# Reshaping a minibinder against a bacterial toxin

The target is a bacterial toxin, or possibly one domain of it: MAFYWNEDKNKQLKNQRAISFERIVVAIEEGHLIDVFENPNKEKYQNQLIMIVDIDGYAVCVPCVKEDNGDYFLKTLFPSRKYTKVYDLGGNK

The starting design is a 92-residue minibinder: DPDEINMEVFVFVPKLGDLLIVVDNLKKGAIAFVEVYDEGKLIFKTVATAKKDNDYVPYDVPVNLDDLIKVVVTVDFKGNVETKIQEFRPNQ

Structure prediction before any mutation:
């Protein structure tokens, strides 16, 4: 399974949200993928899902598309105070 | 085109029964309007202004998972207006 993304979006995320897709991939490889949900709109978004990833004690939500070959296209990411609390990740400490 | 609205809307139903709505890829000063309807009734309405380029706005909206849900997102940026709509039953 491989991950890929739009590099211009990745640069924007690094610059403005201080999190990169590379950091997400490392966290997943280190066993920090917490949960995965599917988009409920199966007619239009049947391959879209959201990964919840623990980045240094904070939940980061990662919308992505699962490709037919089993690879994942990462679309965006955003940190979530709600899911940090839901999964009791410790937050900032 | 620097005036183009390239917003993207993500909708998920995490295990908790709240609808997660995220309007992403907003340019600084863009105004995002989000409305959620349950079987045709407006149950959630909000407005937010993007504070920076590549900004996002997330919303958690409690919904009845058995109902027909419609999410309407309208973004206004420099007088350009775009609308995206998603409609689904979370527990088909």
């Amino acid at each position: 399974m491989a991950f890929y993304w739009n590099e211009d979006k990745n640069k924007q995320l690094k610059n403005q949200r201080a999190i990169s897709f590379e950091r997400i991939v490392v966290a997943i490889e280190e066993g920090h993928l917490i949960d995965v949900f599917e988009n409920p709109n199966k007619e239009k978004y049947q391959n879209q899902l959201i990964m919840i990833v623990d980045i240094d004690g904070y939940a980061v939500c990662v919308p992505c598309v699962k490709e037919d070959n089993g690879d994942y296209f990462l679309k965006t990411l955003f940190p979530s105070r709600k899911y940090t609390k839901v999964y009791d990740l410790g937050g900032n400490k | 085109d620097p005036d183009e609205i390239n917003m993207e809307v993500f909708v998920f139903v995490p295990k908790l029964g709240d609808l997660l709505i995220v309007v992403d890829n907003l340019k600084k000063g863009a105004i995002a309007f989000v409305e959620v309807y349950d079987e045709g009734k407006l149950i959630f309405k909000t407005v937010a202004t993007a504070k920076k380029d590549n900004d996002y706005v997330p919303y958690d909206v409690p919904v009845n998972l058995d109902d027909l849900i419609k999410v309407v997102v309208t973004v206004d940026f420099k007088g350009n207006v775009e609308t995206k709509i998603q409609e689904f039953r979370p527990n088909q």

The target site combines nonpolar side chains, including Phe37, Pro40, Ile50, Pro63 and Phe78, with positively charged Lys9, Arg17, Lys75 and Lys82. The binder meets it largely through its first strand, joined by other strands and loops. All structures and binding effects here are model predictions, and experiments might show something different. Each mutant alters the running best, initially the starting design.

## Mutant 1

What comes of changing the binder's valine 13 to tyrosine and lysine 15 to tyrosine?

Result: Predicted binding is about the same, so neither change is kept. Tyr13 rests on target Pro40, as valine does. Tyr15 preserves the contact with target Phe37 but gives up the salt bridge to target Asp35.

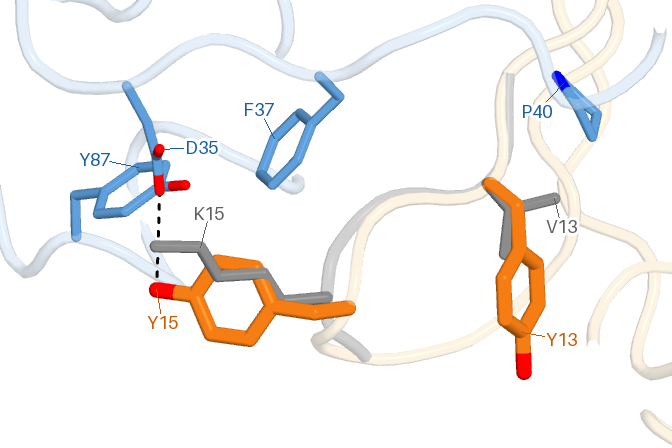
Valine 13 to tyrosine and lysine 15 to tyrosine, with old side chains gray, new ones orange, and target Asp35, Phe37 and Pro40 blue. In every panel, a dashed line is a polar contact in that particular model; the discussion ignores those that don't recur across predictions.

## Mutant 2

How does the binder fare with phenylalanine 10 to valine and aspartate 24 to leucine?

Result: The pair is predicted to impair binding severely and is dropped. In the running best, Phe10 lies against target Gln48, Pro63, Lys75 and Thr76, while Asp24 pairs with target Lys9 and Arg17. Losing the ring or the charge could be responsible, but the mutant cannot be placed reliably on the target.

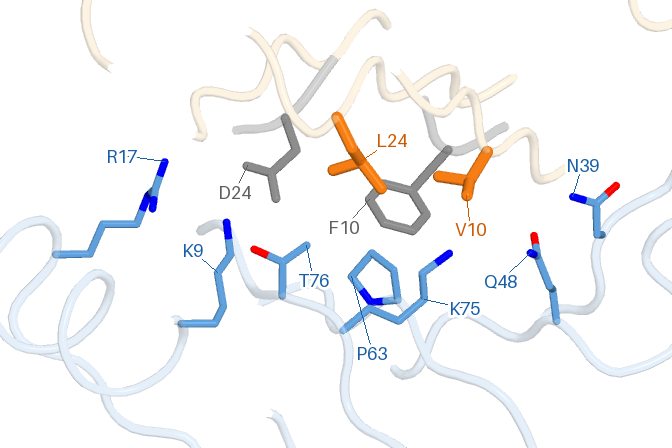
Phenylalanine 10 to valine and aspartate 24 to leucine, with target Lys9, Arg17, Pro63 and Lys75.

## Mutant 3

What does lysine 15 to serine do?

Result: Predicted binding holds level, and the change is set aside. This loop position loses its contacts with target Asp35 and Phe37 and only grazes target Tyr83, suggesting that lysine's salt bridge is dispensable.

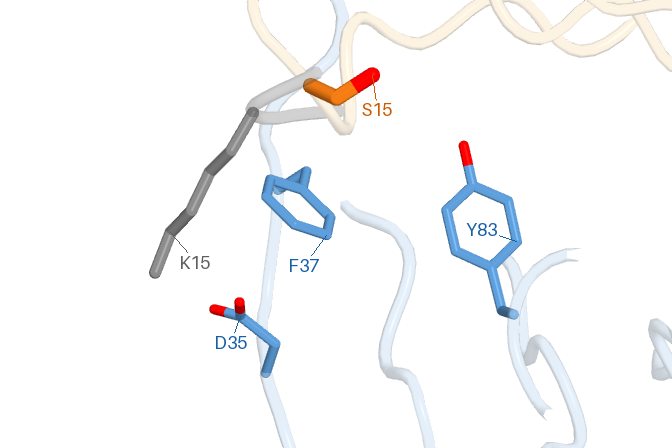
Lysine 15 to serine, with target Asp35, Phe37 and Tyr83.

## Mutant 4

What follows from asparagine 25 to aspartate?

Result: There is no clear predicted difference, so asparagine stays. The acid turns a glancing loop contact into a salt bridge with target Lys9. The cost of shedding water may offset the attraction.

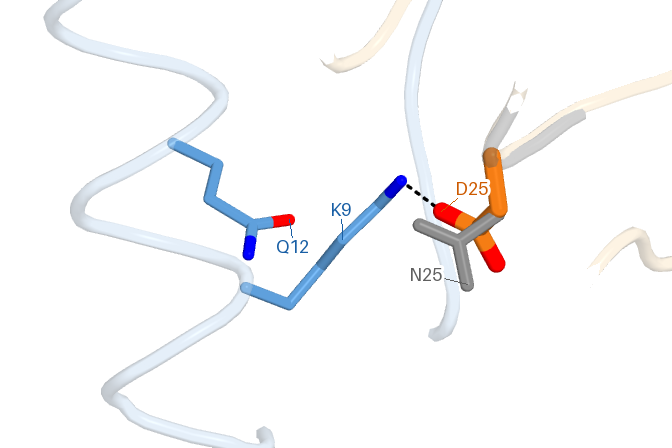
Asparagine 25 to aspartate, near target Lys9 and Gln12.

## Mutant 5

What about phenylalanine 10 to glutamine with leucine 20 to phenylalanine?

Result: A large predicted loss rules the pair out. A polar amide replaces the ring lying on target Pro63, and a bulkier side chain replaces a leucine that just reaches target Ile50, Phe78 and Tyr83. The modelled complex is too uncertain to show the new contacts.

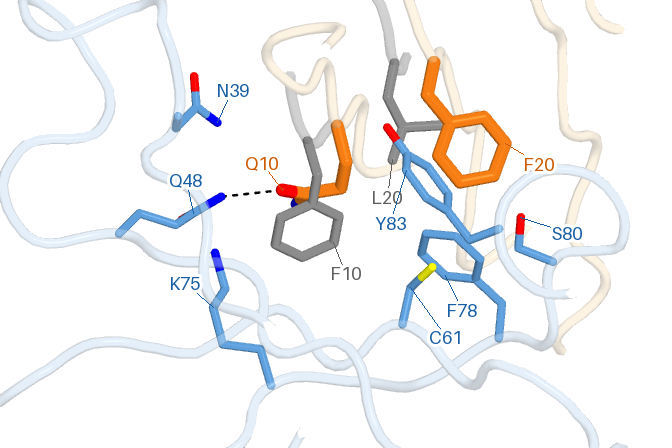
Phenylalanine 10 to glutamine and leucine 20 to phenylalanine, with target Gln48, Lys75, Phe78 and Tyr83.

## Mutant 6

What happens when lysine 15 to serine accompanies proline 58 to valine?

Result: This is predicted to improve binding and becomes the running best. Val58, in the fifth strand, settles against target Phe78, whereas proline has no lasting contact. Ser15 only brushes target Phe37, and binder Gln86 gains a hydrogen bond to target Asn39.

Since the serine alone is neutral, valine probably supplies the gain. Its branched, nonpolar side chain suits both a strand and an aromatic neighbor.

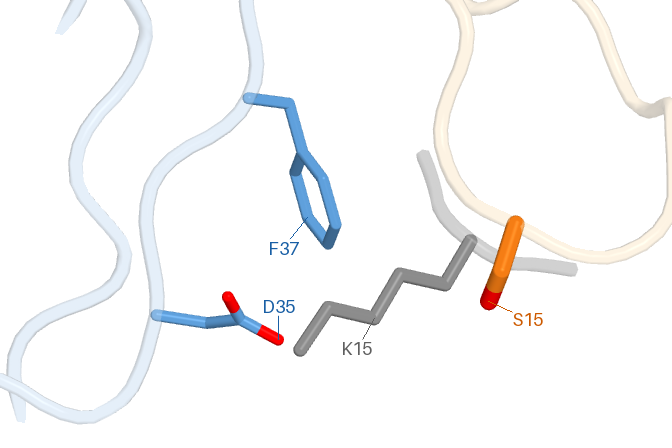
Lysine 15 to serine, beside target Asp35 and Phe37.

## Mutant 7

What is the effect of phenylalanine 12 to tyrosine and glutamine 86 to leucine?

Result: They bring a predicted loss and are discarded. Tyr12 hydrogen-bonds to the backbone of target Leu49 but loses target Phe37, Gln48 and Pro63. Leu86 still meets target Tyr45, yet its side chain cannot hydrogen-bond to target Asn39. Either change could account for the loss.

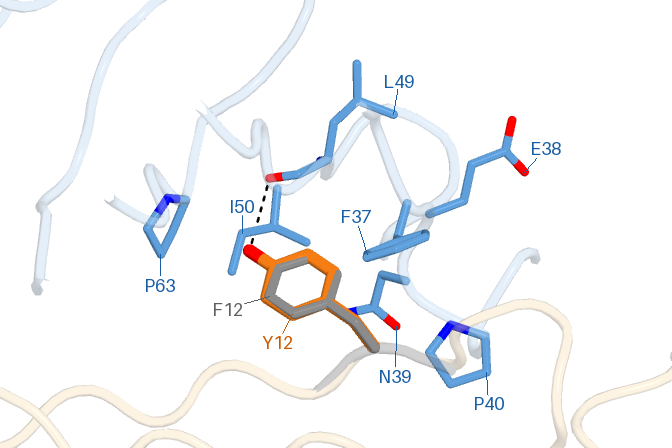
Phenylalanine 12 to tyrosine, among target Phe37, Leu49, Ile50 and Pro63.

## Mutant 8

How does lysine 51 to threonine turn out?

Result: Predicted binding is essentially unchanged, and lysine remains. Neither side chain holds a contact with the target from this loop, which probably explains the indifference.

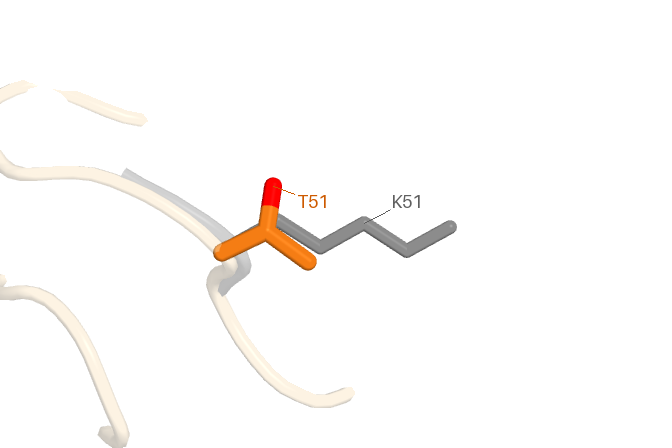
Lysine 51 to threonine, with no target residue close enough to draw.

## Mutant 9

What comes of phenylalanine 10 to aspartate and phenylalanine 88 to isoleucine?

Result: The predicted loss is large, and neither is kept. Asp10 forms a salt bridge with target Lys75 but forfeits the ring's broad packing. Ile88 retains the contacts with target Pro40 and Asn41, so position 10 is the likelier cause, though it is not tested alone.

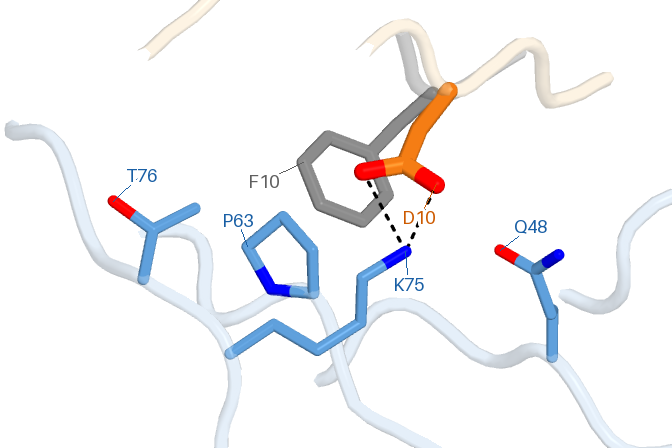
Phenylalanine 10 to aspartate, with target Gln48, Pro63, Lys75 and Thr76.

## Mutant 10

How does the binder respond to proline 14 to arginine and valine 58 to proline?

Result: Together they are predicted to impair binding, so the running best stands. Arg14 keeps target Phe37 and adds target Tyr83, while Pro58 nearly loses touch with target Phe78. That fits a useful role for valine, although arginine's charge near target Lys82 may also be unfavorable.

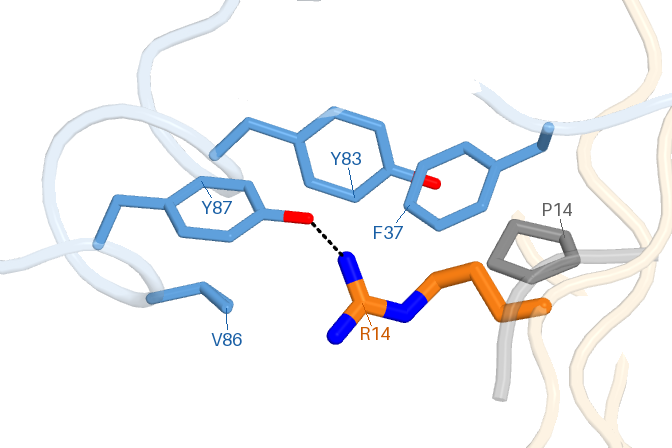
Proline 14 to arginine, with target Phe37, Tyr83, Val86 and Tyr87.

## Mutant 11

What do valine 13 to isoleucine and aspartate 55 to glutamate do?

Result: A predicted gain makes this the running best. Ile13 keeps valine's contact with target Pro40. Where Asp55 scarcely reaches target Arg17, the longer Glu55 forms a salt bridge with it and lies against target Phe78. Extra reach is a plausible explanation, but the changes are not separated. Other contacts shift too: binder Asp53 gains a backbone hydrogen bond to target Gln12, and binder Asp18 loses its salt bridge to target Lys82.

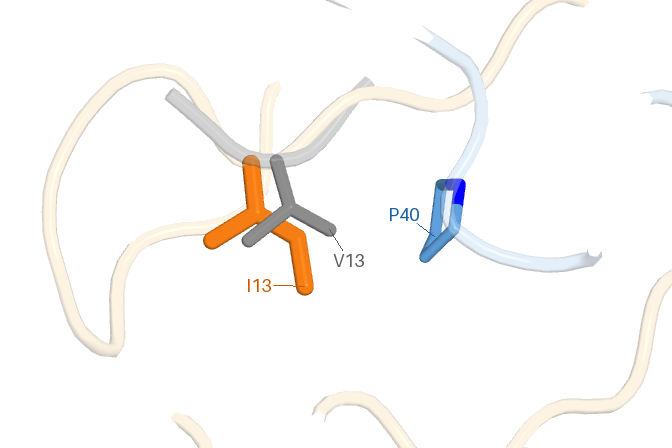
Valine 13 to isoleucine, beside target Pro40.

## Mutant 12

What follows from phenylalanine 10 to glutamine and tyrosine 59 to methionine?

Result: The mutant is predicted to impair binding greatly and is dropped. In the running best, Phe10 covers target Gln48, Pro63 and Lys75, while Tyr59 hydrogen-bonds to target Ser80 and leans on target Lys82 and Tyr83. Either ring may matter, but no dependable model shows where the replacements sit.

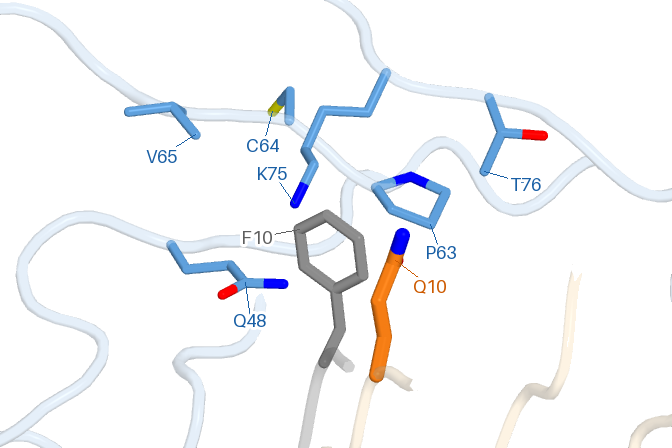
Phenylalanine 10 to glutamine, with target Gln48, Pro63 and Lys75.

## Mutant 13

What is the effect of proline 14 to aspartate?

Result: It is predicted to improve binding and joins the running best. At the end of the first strand, Asp14 preserves proline's packing against target Phe37 and Tyr83, adding a salt bridge to target Lys82 and a hydrogen bond to target Tyr83. Binder Ser15 also gains a hydrogen bond to target Tyr87. The benefit likely comes from adding polar partners while retaining the local packing.

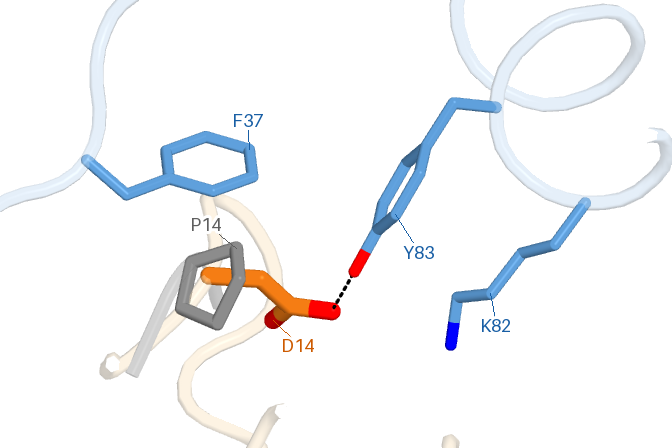
Proline 14 to aspartate, with target Phe37, Lys82 and Tyr83.

## Mutant 14

What about glutamate 8 to glutamine with glutamine 86 to tyrosine?

Result: The pair is rejected after a large predicted loss. Neutral Gln8 loses the salt bridge to target Lys75. Tyr86 stays against target Tyr45 but lacks the hydrogen bond to target Asn39. Either missing polar link could be to blame.

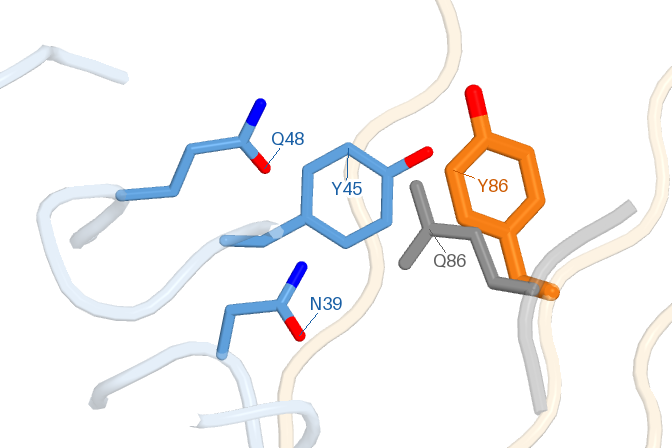
Glutamine 86 to tyrosine, near target Asn39, Tyr45 and Gln48.

## Mutant 15

How does glutamate 87 to histidine turn out?

Result: Predicted binding hardly moves, and glutamate stays. Both residues hydrogen-bond to target Asn41 through their backbone, so the side chain probably matters little.

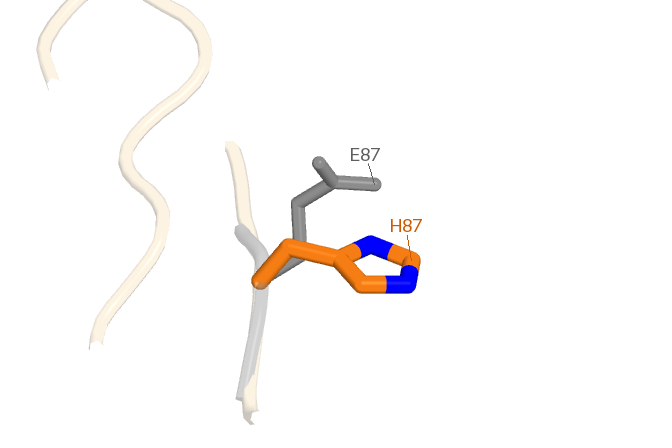
Glutamate 87 to histidine, with no target residue near enough to draw.

## Mutant 16

What happens with aspartate 18 to asparagine and aspartate 24 to leucine?

Result: They are predicted to impair binding sharply and are not retained. Position 24, in the second strand, trades its salt bridge with target Lys9 and contact with target Thr76 for packing against target Lys75. Position 18 has little contact before or after, which points toward Asp24 as the more important acid.

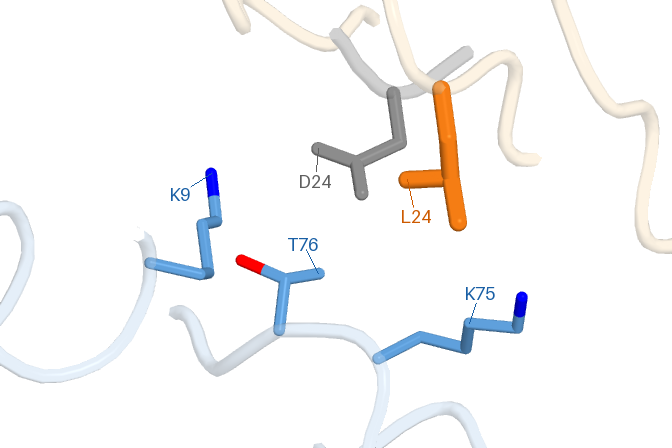
Aspartate 24 to leucine, with target Lys9, Lys75 and Thr76.

## Mutant 17

How does the binder fare with glutamate 55 to asparagine and glutamine 86 to phenylalanine?

Result: A large predicted loss leaves the running best in place. Shorter, uncharged Asn55 gives up the salt bridge to target Arg17 and the packing against target Phe78. Phe86 keeps target Tyr45 but loses the hydrogen bond to target Asn39. Both changes may contribute.

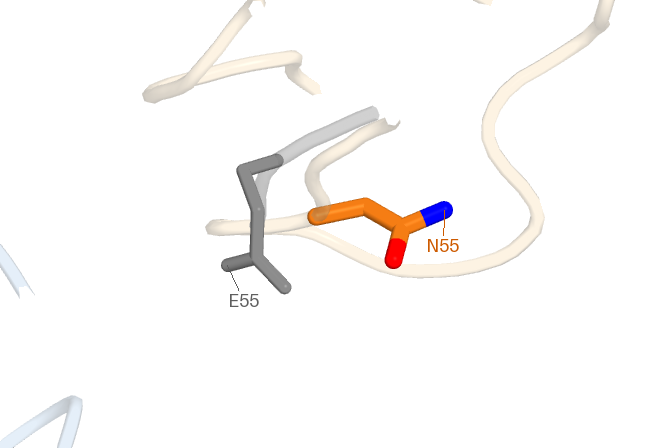
Glutamate 55 to asparagine, with the old binder laid onto the new pose and no target residue close enough to draw.

## Mutant 18

What comes of phenylalanine 10 to leucine and phenylalanine 88 to tyrosine?

Result: The pair is predicted to impair binding heavily and is discarded. Leu10 holds target Pro63 but no longer covers target Gln48 or Lys75, while Tyr88 keeps target Pro40 and Asn41. This suggests that nonpolar character alone is insufficient at position 10, although an effect of Tyr88 cannot be excluded.

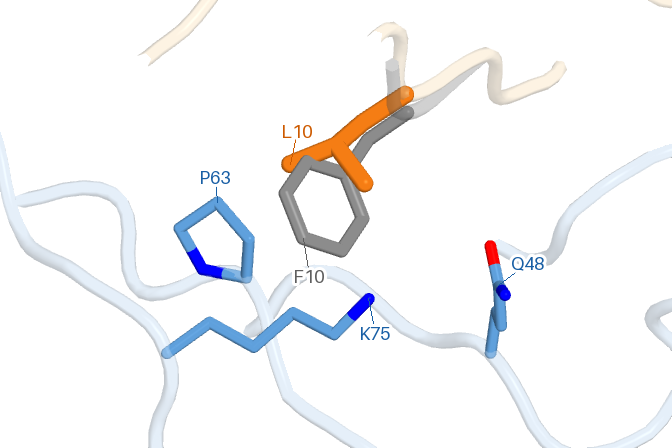
Phenylalanine 10 to leucine, with target Gln48, Pro63 and Lys75.

## The final design and what the target wants

The overall best is mutant 13: DPDEINMEVFVFIDSLGDLLIVVDNLKKGAIAFVEVYDEGKLIFKTVATAKKDNEYVVYDVPVNLDDLIKVVVTVDFKGNVETKIQEFRPNQ

It carries valine 13 to isoleucine, proline 14 to aspartate, lysine 15 to serine, aspartate 55 to glutamate and proline 58 to valine. Its interface is confidently modelled, with a large predicted gain over the start.

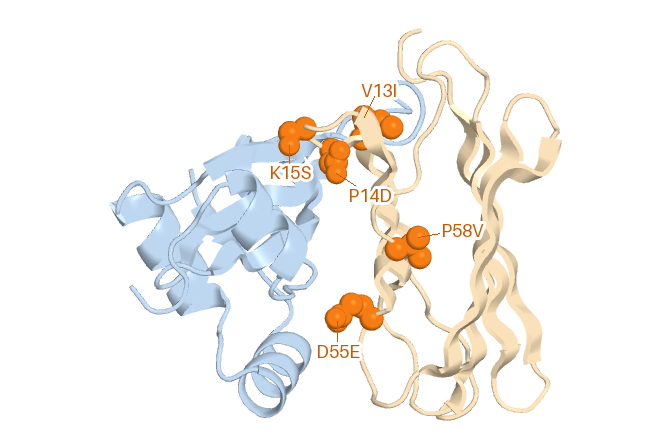
The final complex, with the target pale blue, the binder pale orange and side chains that differ from the start as orange spheres.

The predictions favor a first strand with an aromatic center: binder Phe10 against target Gln48, Pro63 and Lys75, and binder Phe12 against target Phe37, Leu49 and Ile50. Beside them, nonpolar binder Ile13 covers target Pro40. Valine is favored over proline at binder position 58, although in the final model it is the neighboring Val57 that rests on target Phe78.

Around this center, the predictions favor acids that reach the target's positive charges. Binder Glu8, Asp14, Asp24 and Glu55 pair with target Lys75, Lys82, Lys9 and Arg17, respectively, and each also packs against the target. A salt bridge alone need not help, as binder Asp25 shows. Binder Tyr59 and Gln86 combine packing with hydrogen bonds to target Ser80 and Asn39, respectively.

The predictions argue against replacing binder Phe10 or Phe12, removing the charge at binder positions 8, 24 or 55, or trading binder Gln86 for a nonpolar or aromatic side chain. These cautions all come from paired changes, so they are firmest at positions 10, 24 and 86, where the predicted losses recur with different accompanying changes.